Biochemist: The site on this penicillin-binding protein transpeptidase domain-containing protein, from a Gemmatimonadota bacterium, pairs a strand with a largely greasy helix face bordered by charges. How does a 75-residue minibinder satisfy both backbone hydrogen bonds and side-chain packing?

Target: MLRVEDRQGNILWQPAIRREPVMDPEHTWLMVDMMKDVIQRGTAFTAVWKAGFTLPAAGKTGTTDDYTDAWFIGYTPELVTGVWVGYDIPQRILEHNAGGGKIVAPAWTAFMRDVYDRRPRPPDWVRPDSLITREVDWSNGYLATPFCPQEVRHWDWFYPGTEPSQACPVHAPFGIGVSP

Starting binder: RRMSVRVRVRNSPDREIEIDDDDDDDDDDDPRLIVIVIVIDKDGDPTTIDISFPRGKSIKELFDALKRAARLFLR

Predicted complex (target, then binder):
């Protein structure tokens, strides 16, 4: 819809297409990075990443409490694509003994793979230089120590001033008998 | 009567893809599976793709319809 008119054809309202930032670049990048986890290691990993859609992408799944609707919203730097599935009369989605969530993410992947078979690979989101990285113990959010098991040690990015400042109290040289 | 898969792309002239389905002609009361795809290009208007399936169509037919819809979007 490009405008609203009265019965005489007078323009009553016409949107100006405006692109205004609603978040600073740092919070935007951090939000995208968290939503990349949905695809790269979360609820959509099997349906998207492992199914072969490894372009820069982020997303979120959803299902109603009664399982009548399911949706997946995924996006690249170029496109936002939402897929919704449901019946025209509310009822549970029971296709192949799977909830609607097992339909929408593979459907999104099928659509987006075909789109990007015909488009150039999108560039990744640009990380602002102001963001701070620290290696953290993912089990508790403290700074990793050399005593933290390798499987819990991961590098995360932080808005300046929000980074952890305390070392993991569980995996320390004198942390005998102290566990979370 | 024949039941078909219907695909509509809104943001283009009326376009419709029908898949002729001969396996049932008496399903007027059966619910249809509805799939809505909304695609927003960073600089463009949204494109909405509505896909309507009679009950009993396979997931493969859904994915085939989505691939056709992707090609219509690219045009």
């Amino acid at each position: 819809m490009l405008r609203v008119e009265d019965r005489q054809g007078n323009i009553l309202w016409q949107p100006a297409i405006r692109r205004e930032p609603v978040m600073d670049p740092e919070h935007t990048w951090l939000m995208v990075d968290m939503m990349k986890d949905v695809i790269q290691r979360g609820t959509a990993f099997t349906a998207v990443w492992k199914a072969g859609f490894t372009l820069p992408a982020a997303g979120k799944t959803g299902t109603t409490d009664d399982y009548t609707d399911a949706w997946f919203i995924g996006y690249t730097p170029e496109l936002v694509t939402g897929v919704w599935v449901g019946y025209d009369i509310p009822q549970r989605i029971l296709e192949h003994n799977a909830g609607g969530g097992k339909i929408v993410a593979p459907a999104w992947t099928a659509f987006m793979r075909d789109v990007y078979d015909r488009r150039p690979r999108p560039p990744d989101w640009v990380r602002p230089d102001s963001l701070i990285t620290r290696e953290v113990d993912w089990s508790n959010g403290y700074l990793a120590t050399p005593f933290c098991p390798q499987e819990v040690r991961h590098w995360d990015w932080f808005y300046p001033g929000t980074e952890p400042s305390q070392a993991c109290p569980v995996h320390a040289p004198f942390g005998i008998g102290v566990s979370p | 009567r024949r039941m078909s898969v219907r695909v509509r792309v809104r943001n283009s002239p009326d376009r419709e893809i029908e898949i002729d389905d001969d396996d049932d002609d008496d399903d007027d009361d059966d619910p249809r599976l509805i799939v809505i795809v909304i695609v927003i290009d960073k600089d463009g208007d949204p494109t909405t793709i509505d896909i309507s399936f009679p009950r009993g169509k396979s997931i493969k037919e859904l994915f085939d319809a989505l691939k056709r819809a992707a090609r219509l979007f690219l045009r």

Structural biologist: It runs a strand along target residues 80 to 86 and lays a helix against the target's helix. All structures and outcomes here are predicted from models, not measured. Numbers above 75 always mean target residues.

Biochemist: Take Asp41→Arg/Ile49→Glu. The binder's Asp41 touches Leu79 and forms a salt bridge with Arg119, while Ile49 rests on Phe111.

Structural biologist: That mutant scores far below the start, with no reliable pose. Arginine facing arginine, or a carboxylate against an aromatic ring, could be responsible.

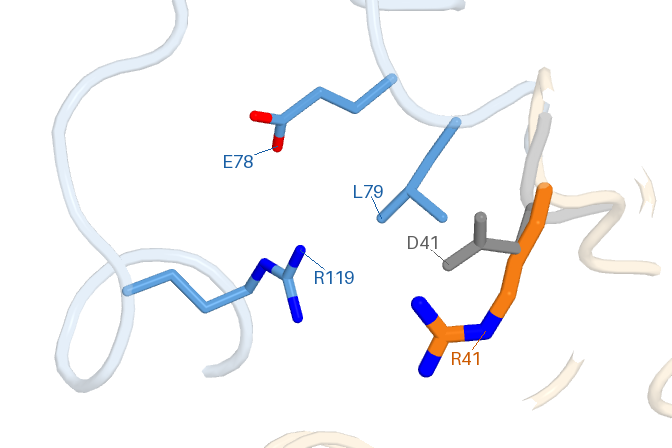
Asp41→Arg near Glu78, Leu79 and Arg119, with the old side chain gray, the new one orange and target residues blue. Each close-up shows one of several predicted models, with close polar atoms joined by dashes; some don't hold up in repeat predictions, and the text doesn't count them.

Biochemist: What about Leu66→Lys, where the binder's helix meets Ala107?

Structural biologist: It is computed to be strongly unfavorable, and the binder's placement becomes uncertain. Burying a charge on this nonpolar surface is probably costly.

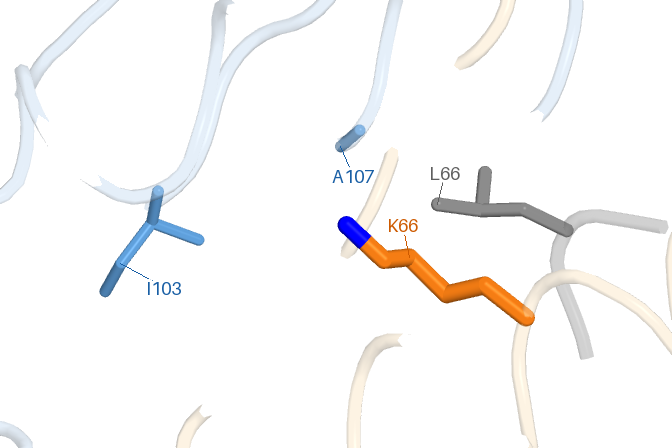
Leu66→Lys, laid onto the earlier pose, near target Ile103 and Ala107.

Biochemist: And Val35→Leu? That strand valine sits against Val85.

Structural biologist: It scores far below the start. Leucine contacts Val83 instead, suggesting that the shorter, beta-branched valine fits better and favors the strand.

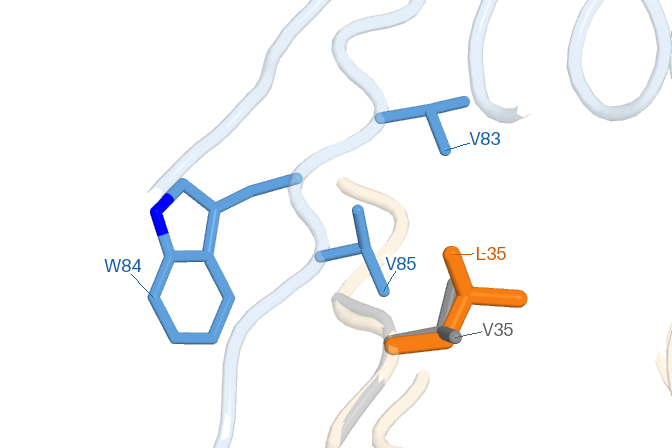
Val35→Leu beside target Val83, Trp84 and Val85.

Biochemist: Further along the strand, Val39 touches Leu79 and Phe111. What does Val39→Leu do?

Structural biologist: The swap is computed to be unfavorable. Leucine keeps Phe111 but loses Leu79, as does the binder's Phe73, so the extra bulk may disturb a shared cluster.

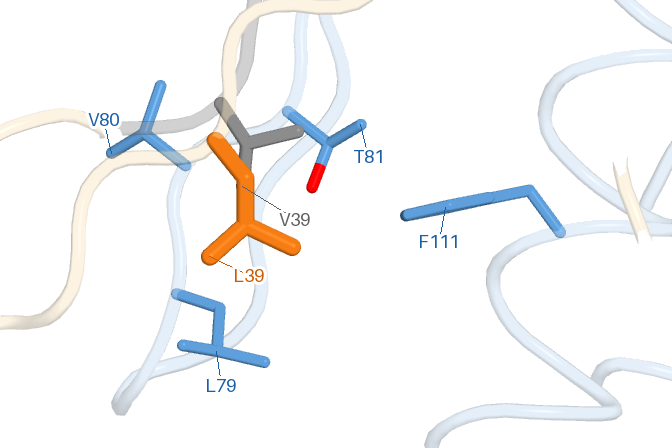
Val39→Leu with target Leu79, Val80, Thr81 and Phe111.

Biochemist: Then Phe73→Leu, replacing a helix residue that spans Leu79, Phe111 and Val115?

Structural biologist: This scores below the start. Only the Phe111 contact survives; leucine seems too small to bridge the target's strand and helix.

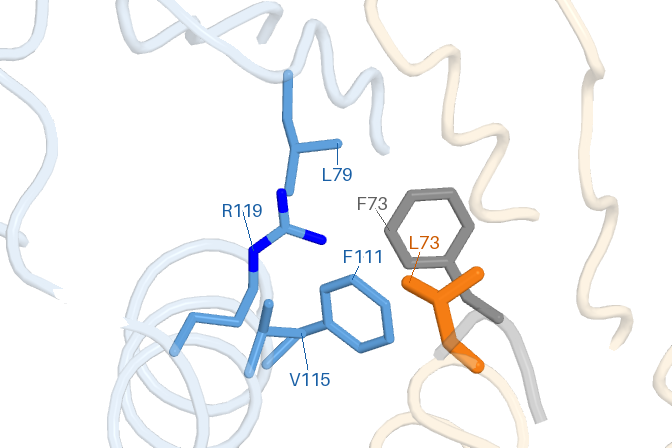
Phe73→Leu amid target Leu79, Phe111, Val115 and Arg119.

Biochemist: Consider Val39→Leu/Arg71→Pro. Besides the valine's packing on Leu79 and Phe111, this involves Arg71, which pairs with Asp114 and lies against the like-charged Arg118.

Structural biologist: The pair is computed to be very unfavorable, without a dependable pose. The leucine alone costs less, so proline probably adds damage by removing the salt bridge and distorting the helix.

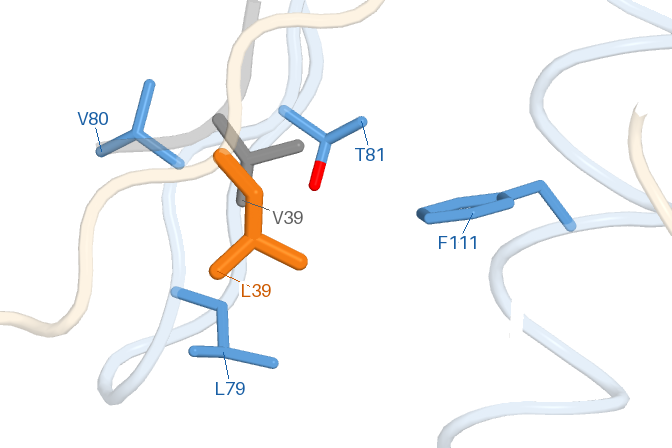
The Val39→Leu half of the pair, near target Leu79, Val80, Thr81 and Phe111.

Biochemist: How about Arg55→Ala, in a binder loop that grazes Gln91?

Structural biologist: It scores about level with the start, which remains the working design. Alanine just brushes Tyr87; neither side chain appears to contribute much.

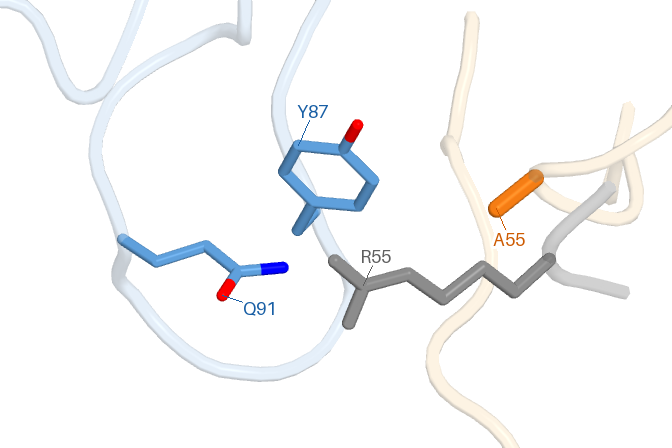
Arg55→Ala near target Tyr87 and Gln91.

Biochemist: Next is Ile40→Leu/Ala70→Asp. Ile40 makes a backbone hydrogen bond with Val80, and Ala70 nestles against Phe111 and Asp114.

Structural biologist: That scores far below the working design, and no convincing complex emerges. I suspect the aspartate, placed between a ring and another carboxylate, but the swaps aren't separated.

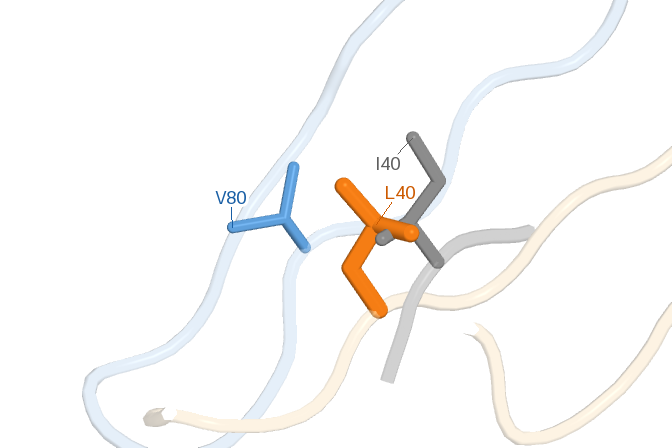
The Ile40→Leu half of the pair, beside target Val80.

Biochemist: And Lys42→Glu? This loop lysine hydrogen-bonds through the backbone to the target's Arg19 and Glu78.

Structural biologist: It scores above the start and becomes the working design. Glutamate packs against Glu78 despite their like charges, and the binder's Ala69 gains Phe111. Yet both hydrogen bonds go, and Asp41 loses Leu79 and its salt bridge, so the contacts don't readily explain the gain.

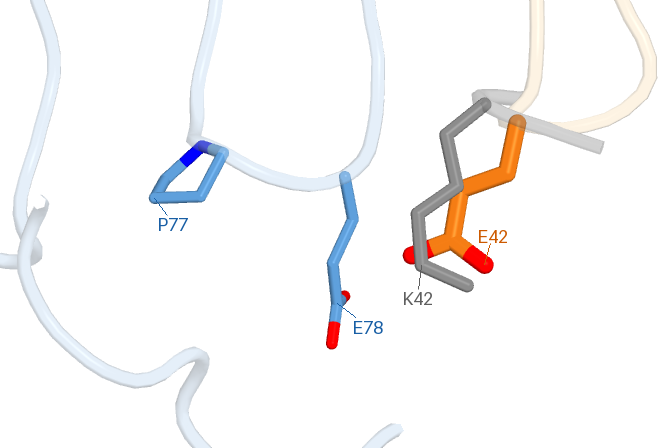
Lys42→Glu next to target Pro77 and Glu78.

Biochemist: What of Pro46→Thr/Leu66→Met? Pro46 has no persistent target contact, while Leu66 now touches Ala107, Ala110 and Phe111.

Structural biologist: The pair is computed to be favorable and joins Glu42 in the working design. Methionine keeps those contacts and adds Val83, and Glu42 picks up a backbone hydrogen bond with Glu78. A flexible chain without lysine's charge may fill the space well, though Thr46, still without steady contact, could help through the binder's own strand.

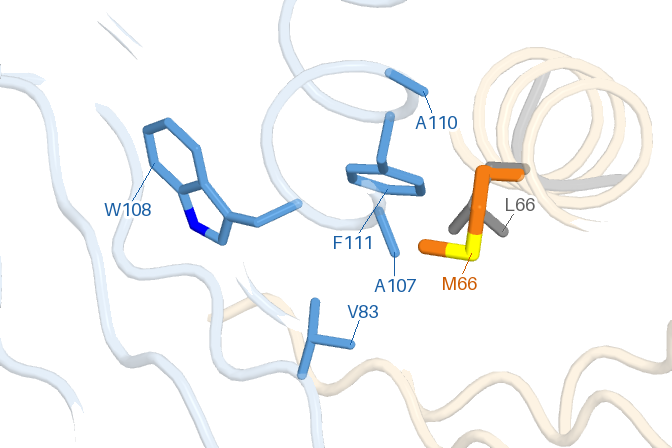
Leu66→Met among target Val83, Ala107, Trp108, Ala110 and Phe111.

Biochemist: Next door, the binder's Lys67 leans on Asp114. What happens with Lys67→Trp?

Structural biologist: It scores below the working design. Tryptophan hardly reaches Asp114, and the binder's Ile49 loses Phe111. A slim, positive side chain probably suits this acidic spot better.

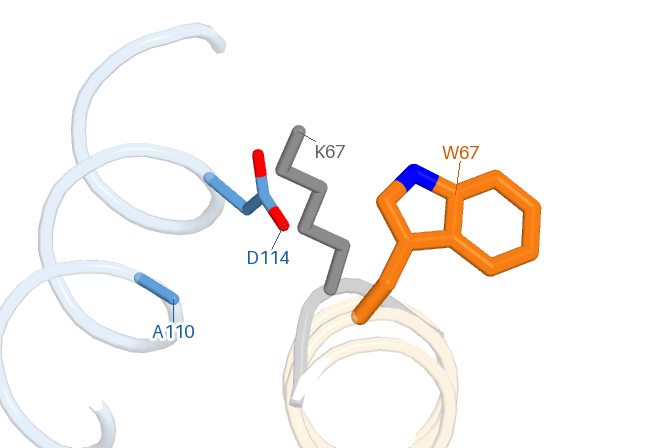
Lys67→Trp near target Ala110 and Asp114.

Biochemist: Back on the strand, Ile38 bonds backbone to backbone with Gly82. And Ile38→Ser?

Structural biologist: The swap is computed to be roughly neutral and isn't kept. Serine preserves the hydrogen bond, suggesting that the main chain does the work here.

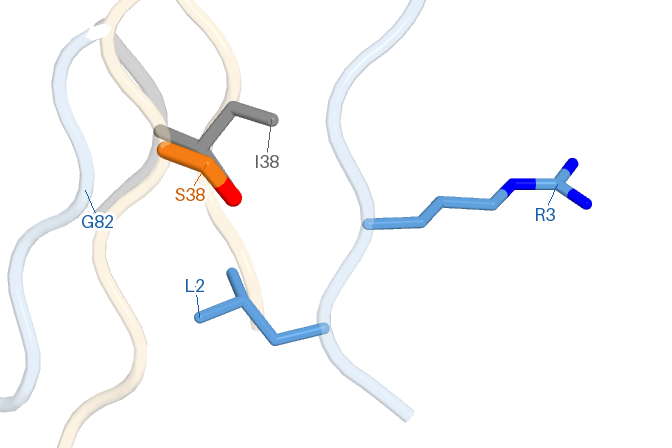
Ile38→Ser with the target's Leu2, Arg3 and Gly82.

Biochemist: Now Ile36→Val, where isoleucine both packs against Trp84 and hydrogen-bonds to its backbone?

Structural biologist: It scores much the same, so isoleucine stays. Valine retains both interactions, and the extra carbon seems dispensable.

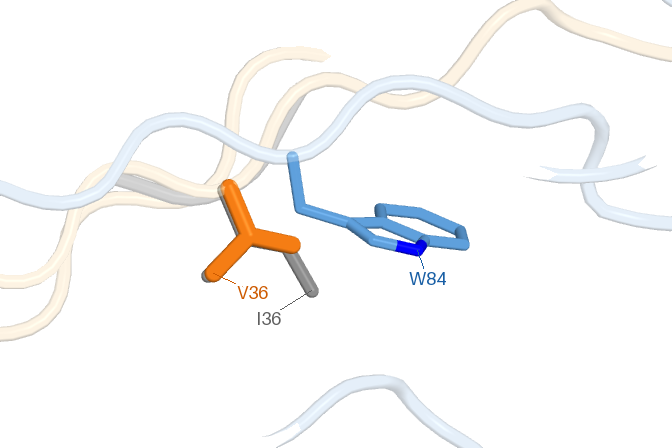
Ile36→Val against target Trp84.

Biochemist: In the loop before that strand, Pro31 touches Tyr87 and Ile89, and Arg32 makes backbone hydrogen bonds with Asp88. What about Pro31→Ser/Arg32→Tyr?

Structural biologist: This mutant scores on a par with the working design and isn't adopted. Serine holds no steady contact, while tyrosine keeps the bond between the two backbones. The proline's packing appears expendable, at least in this pairing.

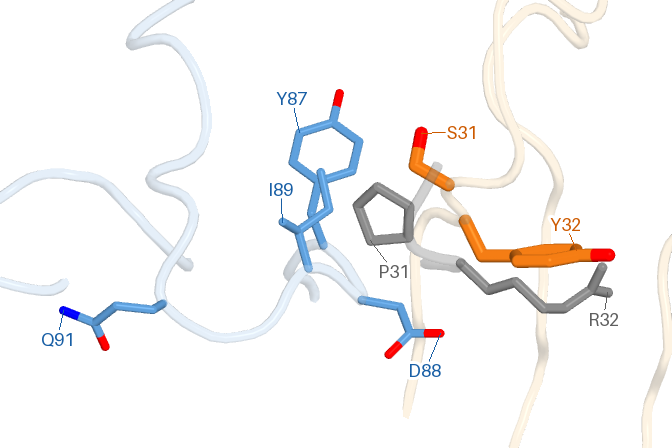
Pro31→Ser/Arg32→Tyr near target Tyr87, Asp88, Ile89 and Gln91.

Biochemist: And Pro31→Leu/Ala70→Leu, changing that proline on Tyr87 and Ile89 along with the alanine on Phe111 and Asp114?

Structural biologist: Together they are computed to be strongly unfavorable, and the binder sits differently. Leu31 touches Gly86 and Tyr87, while Leu70 keeps the alanine's partners. Crowding between the helices could explain the shift, though neither swap is isolated.

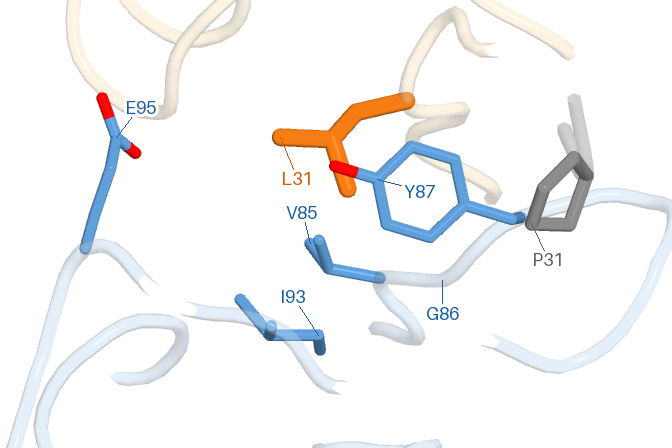
Pro31→Leu, with the old binder laid onto the new pose, near target Val85, Gly86, Tyr87, Ile93 and Glu95.

Biochemist: Which design comes out best overall?

Structural biologist: The one carrying Lys42→Glu/Pro46→Thr/Leu66→Met. It scores far above the start, with a confidently predicted interface.

Final binder: RRMSVRVRVRNSPDREIEIDDDDDDDDDDDPRLIVIVIVIDEDGDTTTIDISFPRGKSIKELFDAMKRAARLFLR

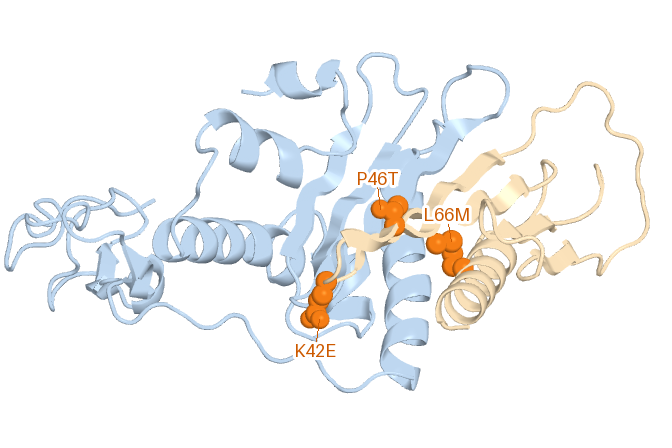
The final complex, with the target pale blue, the binder pale orange and side chains that differ from the start as orange spheres.

Biochemist: So what does this target want from a binder?

Structural biologist: The predictions favor a strand whose positions 34, 36, 38 and 40 pair with the backbone of Gly86, Trp84, Gly82 and Val80, with some side-chain freedom at 36 and 38. Between them, valine beats leucine at 35 and 39.

They also favor nonpolar packing around Phe111: Val37, Val39, Ile49, a flexible Met66, a small Ala70 and an aromatic Phe73 reaching Leu79 and Val115. Phe63 and Leu74 extend that surface, though neither is varied. At the border, Lys67 and Arg71 suit Asp114, and glutamate is preferred to lysine at 42 for unclear reasons.

Avoid charge in the greasy core and tryptophan at 67. Proline within the helix and larger residues at 70 also look risky, though that evidence comes only from paired swaps.